A tyrosine on a loop, next to a methionine, marks this binding site on immunity protein 53 of a polymorphic toxin system from Actinoplanes xinjiangensis. The rest of the site spreads over several strands and other loops. The binder is a helical miniprotein of 65 residues. All structures and outcomes here are computed, and none has been tested by experiment.

Target sequence: MRYLIFFETPDGGWRVPRQTLMTRLSTDWPGATLVPAAEMGVTRQRDVGWTYAEDGADIEGWSATDGSGISLEGDDDLTARFAAWYRSLVPDGITVRFSDEMYSFDVEVPAGASPGEVAELLRTS

Starting binder: MTREEAMERLRNSVFFQFFPGEMIRMVKEAGSVDEFLEEYGLSYYPDEAKELAREVYERIKARLQ

Computed backbone of the complex, before any changes:
Amino acid sequence: MRYLIFFETPDGGWRVPRQTLMTRLSTDWPGATLVPAAEMGVTRQRDVGWTYAEDGADIEGWSATDGSGISLEGDDDLTARFAAWYRSLVPDGITVRFSDEMYSFDVEVPAGASPGEVAELLRTS
Amino acid sequence: MTREEAMERLRNSVFFQFFPGEMIRMVKEAGSVDEFLEEYGLSYYPDEAKELAREVYERIKARLQ
């Protein structure tokens, strides 16, 4: 199951800068490995791709080309941790949402949400 | 075909590469669910796979109302 963490922004609104994402990924997630550009797919919807592994769990993430979200596929605990991390990159005043690939739920991730709080959103959705 | 087989077929398409902003925009701009399916190249997919994509369309459309 792939999960989506995203925010809606008007044309010209605030977006996560690519360089901010890459810098924070390397700083906050030592050992994350970038996915080669050849694997970005033909839709041009994906920008930065990464994998991360910890204690036998793994996860793959992709940023949206327009800087408005990420997708996560992998371990549920790592999913919650990366989602909380991504929320922390977005200004508190912007509403961040959490959904699955089938859009079966759509809930807010509060500013300052802990990984435990996001894990509860995942579990109860 | 099973729902699981239909999901795998849809996952092998480009459909699940789209992020919510673009997906929402496409739902807003489509005149019908059939136009939405055509935009994703799904018009000739098995009925079961198209039904899954229709579920996404209807969920997003309901959210917009």

Each variant mutates the binder and is compared with the parent sequence, meaning the best design up to that point.

## Serine at 18

Problem: What does F18S do in the loop after the binder's first helix?

Solution: Predicted binding is essentially unchanged, and the parent sequence stays. The phenylalanine rests against target Q45, whereas the serine residue makes a backbone hydrogen bond to target R2. The large ring seems dispensable here.

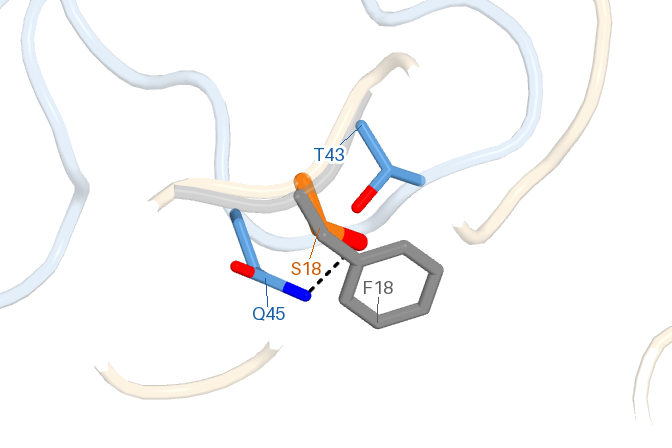
F18S near target T43 and Q45, with the old side chain in gray, the new one in orange and target residues in blue. Each close-up shows one of several predicted models, with close polar atoms joined by dashes; the discussion ignores those that don't recur across predictions.

## Proline at 14, alanine at 18

Problem: How does the same loop respond to V14P with F18A?

Solution: The variant ranks lower and is set aside. Position 14 only grazes the target either way, and alanine still meets target Q45. However, binder F19 loses contact with target Q45 and S63. Proline restricts the backbone and may reshape the loop, though neither mutation is tested alone.

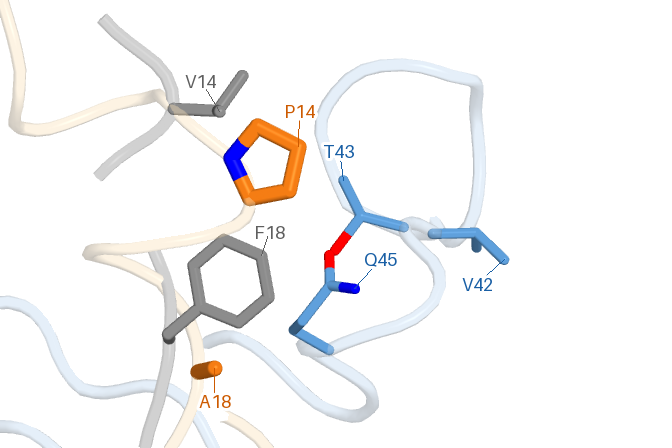
V14P and F18A beside target V42, T43 and Q45.

## Asparagine at 59

Problem: What follows from R59N in the fourth helix?

Solution: Predicted binding is improved, and R59N enters the parent sequence. Asparagine keeps the arginine's hydrogen bond to the backbone of target M102 and lies against target Y103 instead of S104. A short amide may supply that bond with less flexibility to give up.

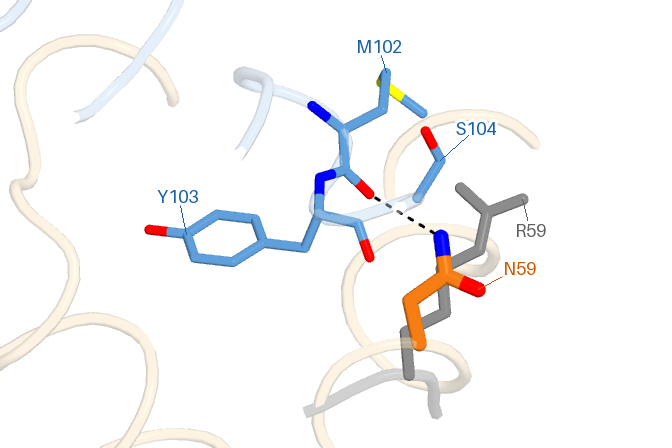
R59N with target M102, Y103 and S104.

## Arginine at 56, tyrosine at 63

Problem: How do V56R and R63Y fare together in that helix?

Solution: This variant is expected to be a much weaker binder and is dropped. The new arginine hydrogen-bonds to the backbone of target E101 but lacks valine's contact with target Y103. The tyrosine bonds to the backbone of target S104, giving up a salt bridge to target D106 and bonds to the backbone of target Y103 and F105. Either exchange could be costly.

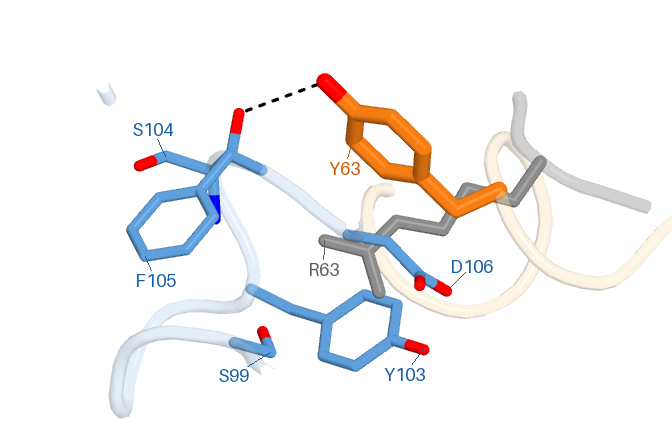
R63Y among target S99, Y103, S104, F105 and D106.

## Phenylalanine at 7, leucine at 18

Problem: What happens when M7F in the first helix accompanies F18L in the loop?

Solution: Predicted affinity is far lower, so neither is kept. Position 7 still touches target E101 and M102, while leucine retains target Q45 and loses T43. Elsewhere, binder M23 parts from target Y103 and binder E55 from target M102. The binder may sit differently, but the cause cannot be assigned to one mutation.

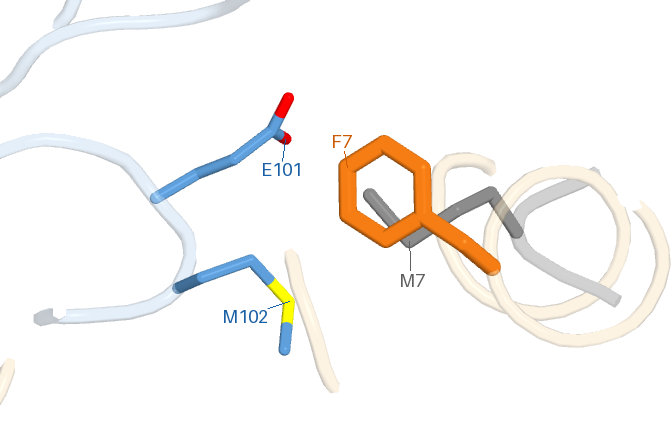
M7F next to target E101 and M102.

## Phenylalanine at 24

Problem: What is the effect of I24F in the second helix?

Solution: It comes out far behind in the prediction, leaving the parent sequence as it is. Isoleucine brushes target E8, and the ring finds no consistent partner. Binder M23 also loses target Y103, and binder L52 loses target M102. In this sequence, the added bulk appears to disturb neighboring contacts.

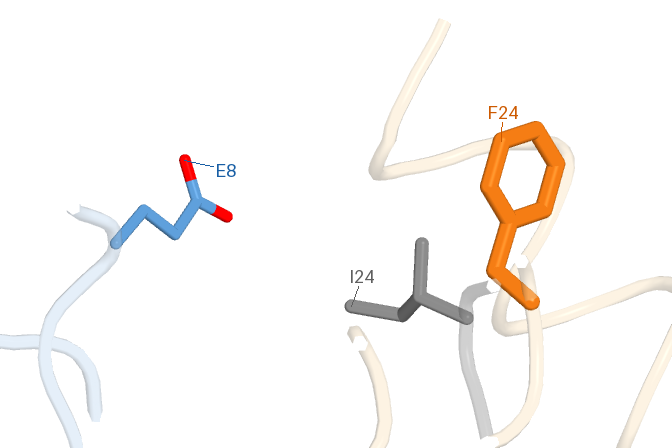
I24F and target E8.

## Lysine at 52

Problem: How does L52K, in the fourth helix, affect the design?

Solution: Predicted binding is sharply reduced, and the mutation is discarded. Leucine lies against target M102, a natural pairing of nonpolar side chains. With lysine, the complex cannot be placed reliably, so its contacts cannot be read. A charge may be a poor match for the methionine.

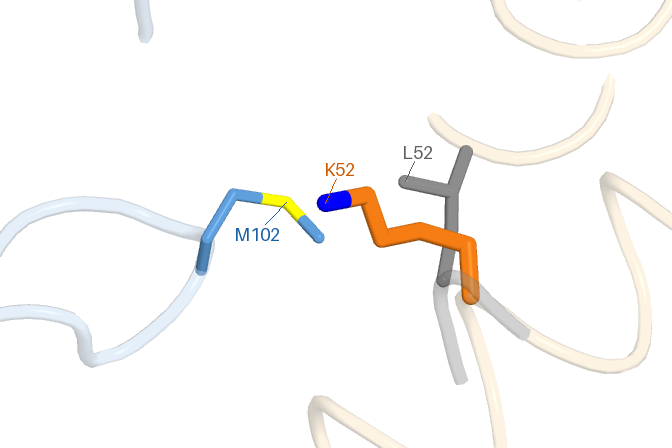
L52K beside target M102.

## Phenylalanine at 52

Problem: And what about L52F at the same position?

Solution: It ranks far lower, and leucine stays. Both side chains touch target M102, so the contacts do not explain the drop. Taken with the lysine result, this suggests that shape matters here as well as nonpolar character.

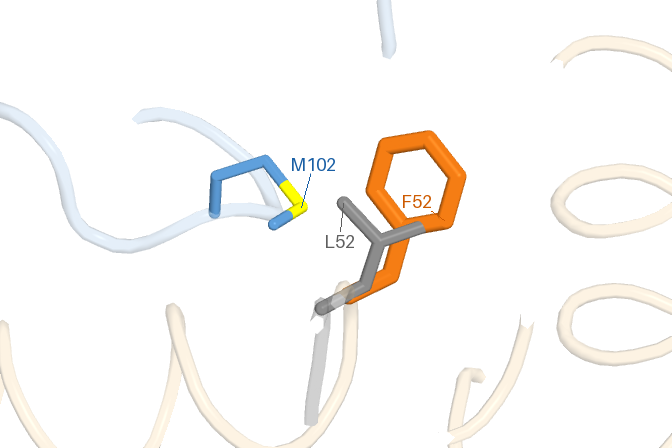
L52F beside target M102.

## Methionine at 59

Problem: Where does N59M leave the binder?

Solution: Predicted affinity falls steeply, so asparagine remains. Methionine reaches target Y103 and S104, but its side chain cannot donate the hydrogen bond to the backbone of target M102. Arginine and asparagine both make that bond, which points to a need for a donor here.

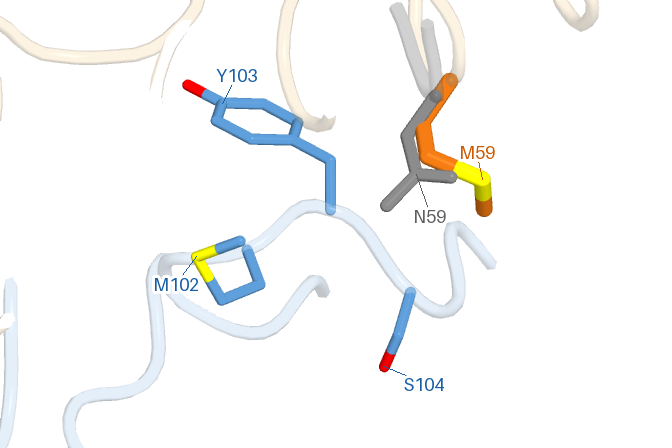
N59M with target M102, Y103 and S104.

## Leucine at 19

Problem: What does the loop mutation F19L do?

Solution: The variant is expected to bind much more weakly and is not kept. Phenylalanine spans target Q45, R46, S63, A64, G69, I70 and S71, while leucine retains only A64 and G69. Binder Q17 also loses its close fit against target T43. The broad, flat ring probably covers these strands in a way that leucine cannot.

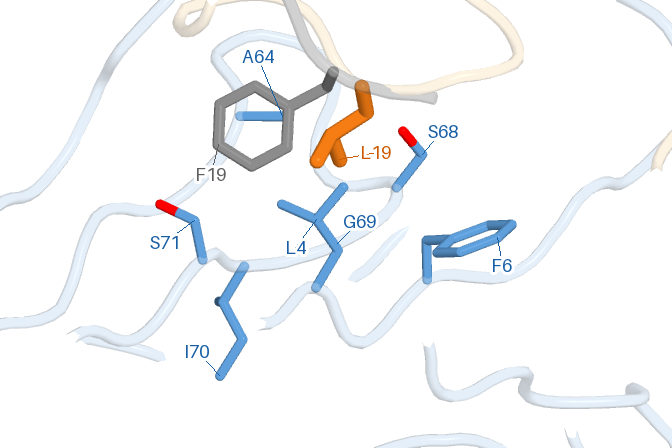
F19L with target L4, F6, A64 and S68 through S71.

## Serine at 18, phenylalanine at 24

Problem: What happens when F18S and I24F are combined?

Solution: The pair comes out ahead in the prediction, and both join the parent sequence. Serine hydrogen-bonds to target Q45, and the ring at 24 now settles against target F6 and Y103, an aromatic setting that suits it. Separately, F18S is neutral in the starting design and I24F is strongly unfavorable, so the gain seems to depend on the combination. Perhaps removing one ring lets the binder shift to seat the other.

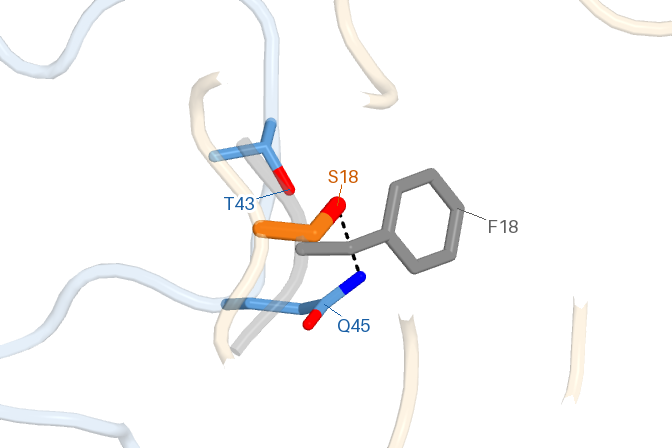
F18S near target T43 and Q45.

## Glutamate at 12, glutamine at 23

Problem: How does N12E in the first helix fare with M23Q in the second?

Solution: Predicted affinity is higher, and both mutations are carried forward. Position 12 only skims target V42, before and after. Glutamine turns methionine's nonpolar contact with target Y103 into a hydrogen bond, which suits a ring bearing a hydroxyl. That is the more visible change, but the credit cannot be divided.

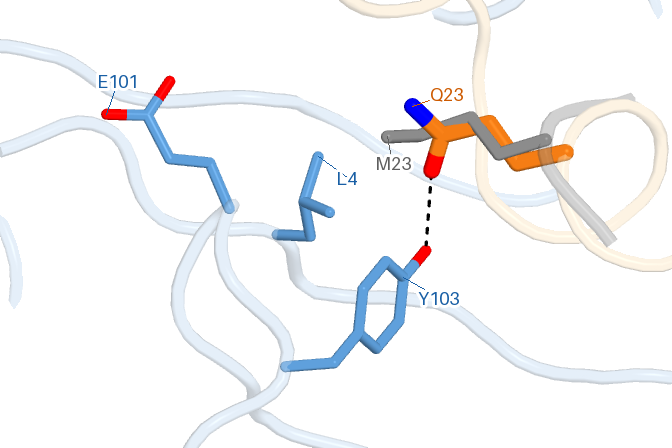
M23Q with target L4, E101 and Y103.

## Asparagine at 17, tyrosine at 19

Problem: What comes of Q17N with F19Y in the loop?

Solution: Predicted binding is reduced, and the parent sequence holds. Asparagine bonds to target T43 and Q45 but gives up glutamine's bond to the backbone of target V42. Tyrosine leaves the phenylalanine's whole patch and touches target D66 instead. Its hydroxyl may not fit there, although the shorter residue at 17 could also move the loop.

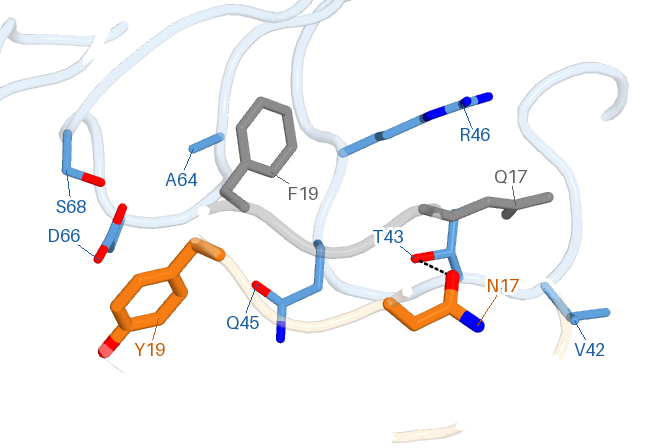
Q17N and F19Y with target V42, T43, Q45, R46, A64 and D66.

## Leucines at 20 and 60

Problem: How do P20L in the second helix and I60L in the fourth compare with the parent sequence?

Solution: They rank much lower and are left out. Leucine at 20 keeps target F6 and Y103 but loses L4, while position 60 still touches target Y103. Binder Q17 also lets go of target V42 and R46. Proline may set the turn from loop into helix, though I60L could share the blame.

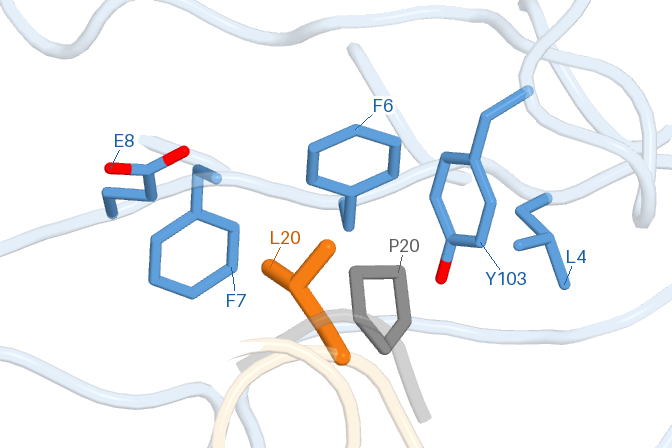
P20L among target L4, F6, F7, E8 and Y103.

## Aspartate at 12, threonine at 18

Problem: What do the conservative mutations E12D and S18T do?

Solution: A weaker binder is expected, so neither is adopted. Position 12 remains at the fringe, near target V42. Threonine touches target Q45 without serine's hydrogen bond, and the backbone of binder F19 loses its own bond to that residue. The extra methyl may upset the local geometry, but it is not tested alone.

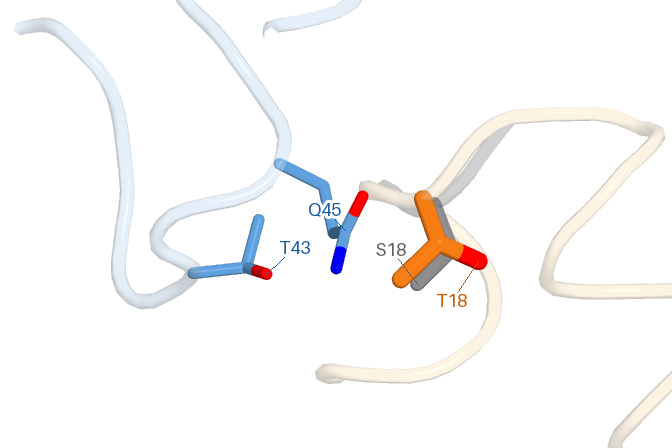
S18T near target T43 and Q45.

## Asparagine at 26, tyrosine at 63

Problem: What is the result of M26N in the second helix with R63Y in the fourth?

Solution: The variant falls behind in the prediction and is not retained. Position 26 loses only a faint contact with target Q45. Tyrosine hydrogen-bonds to target R97 and removes a like-charge pairing with it, but forfeits the salt bridges to target E8 and D106. Both variants containing R63Y lose a bridge to D106, hinting that the positive charge is useful, though each carries another mutation.

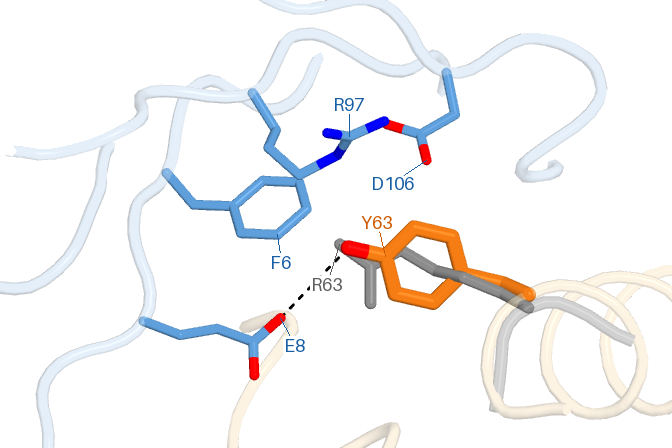
R63Y with target F6, E8, R97 and D106.

## Lysine at 18, glutamine at 19

Problem: How does the loop take S18K with F19Q?

Solution: Predicted affinity is lower, and both are discarded. Lysine hardly reaches target Q45, to which serine hydrogen-bonds. Glutamine bonds to the backbone of target Q45 and touches target A64, but leaves most of the ring's patch uncovered. A polar bond probably cannot replace that surface, and the lysine may add to the loss.

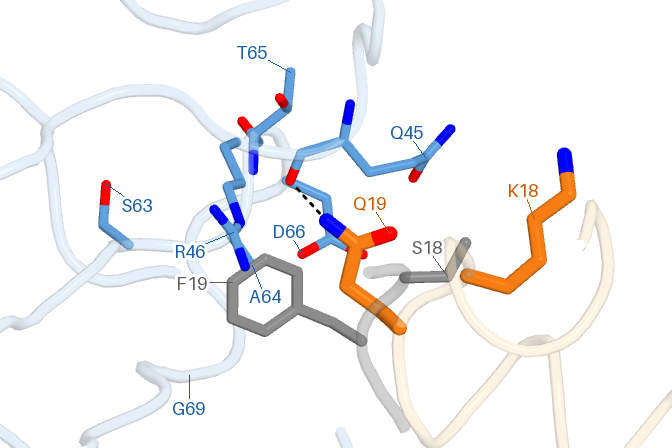
S18K and F19Q with target Q45, R46, S63, A64 and G69.

## Phenylalanine at 18, isoleucine at 24

Problem: What if S18F and F24I restore the starting residues?

Solution: The variant ranks lower, so serine and phenylalanine stay at 18 and 24. The hydrogen bond from position 18 to target Q45 becomes a simple contact, and isoleucine only grazes target F6, E8 and Y103, where the ring fits closely. This supports the pair's value with E12 and Q23 present in the binder.

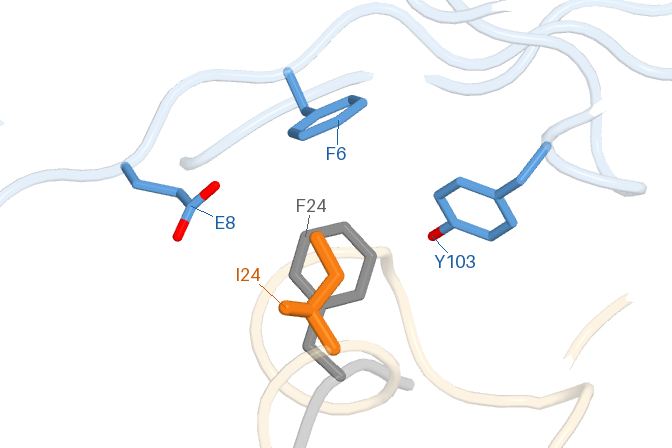
F24I with target F6, E8 and Y103.

## Asparagine at 19, tyrosine at 52

Problem: What happens with F19N in the loop and L52Y in the fourth helix?

Solution: Predicted binding is reduced, and the parent sequence is kept. Asparagine hydrogen-bonds to target Q45 and touches A64, but loses the rest of the strand surface. Tyrosine, like leucine, meets target M102. Earlier single mutations at both positions are unfavorable, so either could contribute.

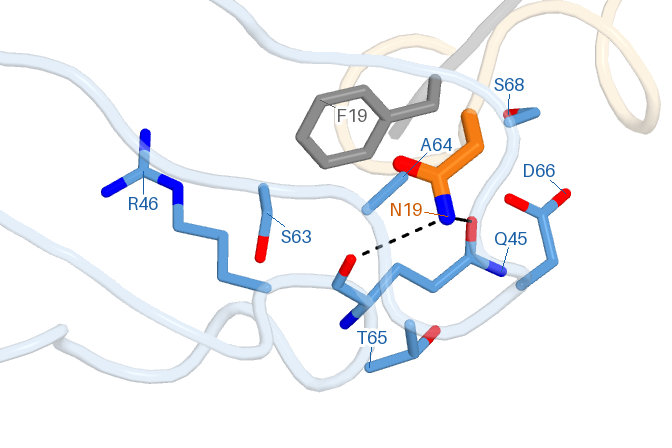
F19N with target Q45, R46, S63, A64 and D66.

## What the predictions favor

The best design carries N12E, F18S, M23Q, I24F and R59N. It ranks far above the start, and its interface is predicted with confidence.

Final binder: MTREEAMERLRESVFFQSFPGEQFRMVKEAGSVDEFLEEYGLSYYPDEAKELAREVYENIKARLQ

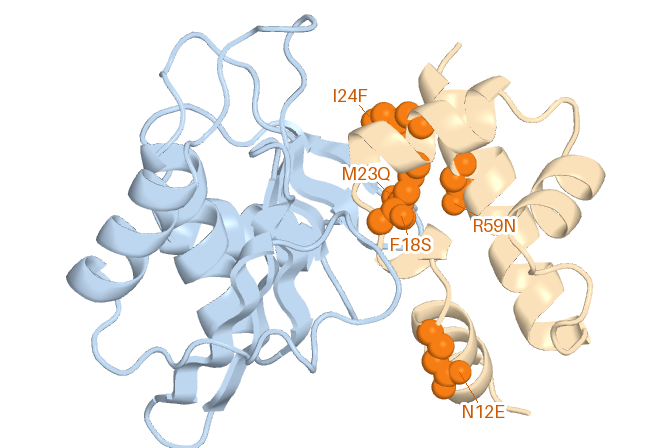
The final complex, with the target in pale blue, the binder in pale orange and side chains that differ from the start as orange spheres.

The predictions favor phenylalanine at binder position 19, spread over target W62 to A64 and G69 to S71. Next to it they favor serine at 18, hydrogen-bonded to target Q45, together with phenylalanine at 24 against target F6 and Y103. Around target M102 and Y103, they prefer leucine at 52 and a short hydrogen-bond donor, asparagine, at 59.

Other preferences rest on paired mutations and are less certain. These include glutamine at 17 along the target's V42 to R46 loop, proline at 20 against target L4 and F6, glutamine at 23 bonded to target Y103, and arginine at 63 between target E8 and D106.

The changes to avoid, by these predictions, are a smaller or more polar residue at 19, lysine or an aromatic ring at 52, loss of the donor at 59, and phenylalanine at 24 while position 18 still holds its own ring.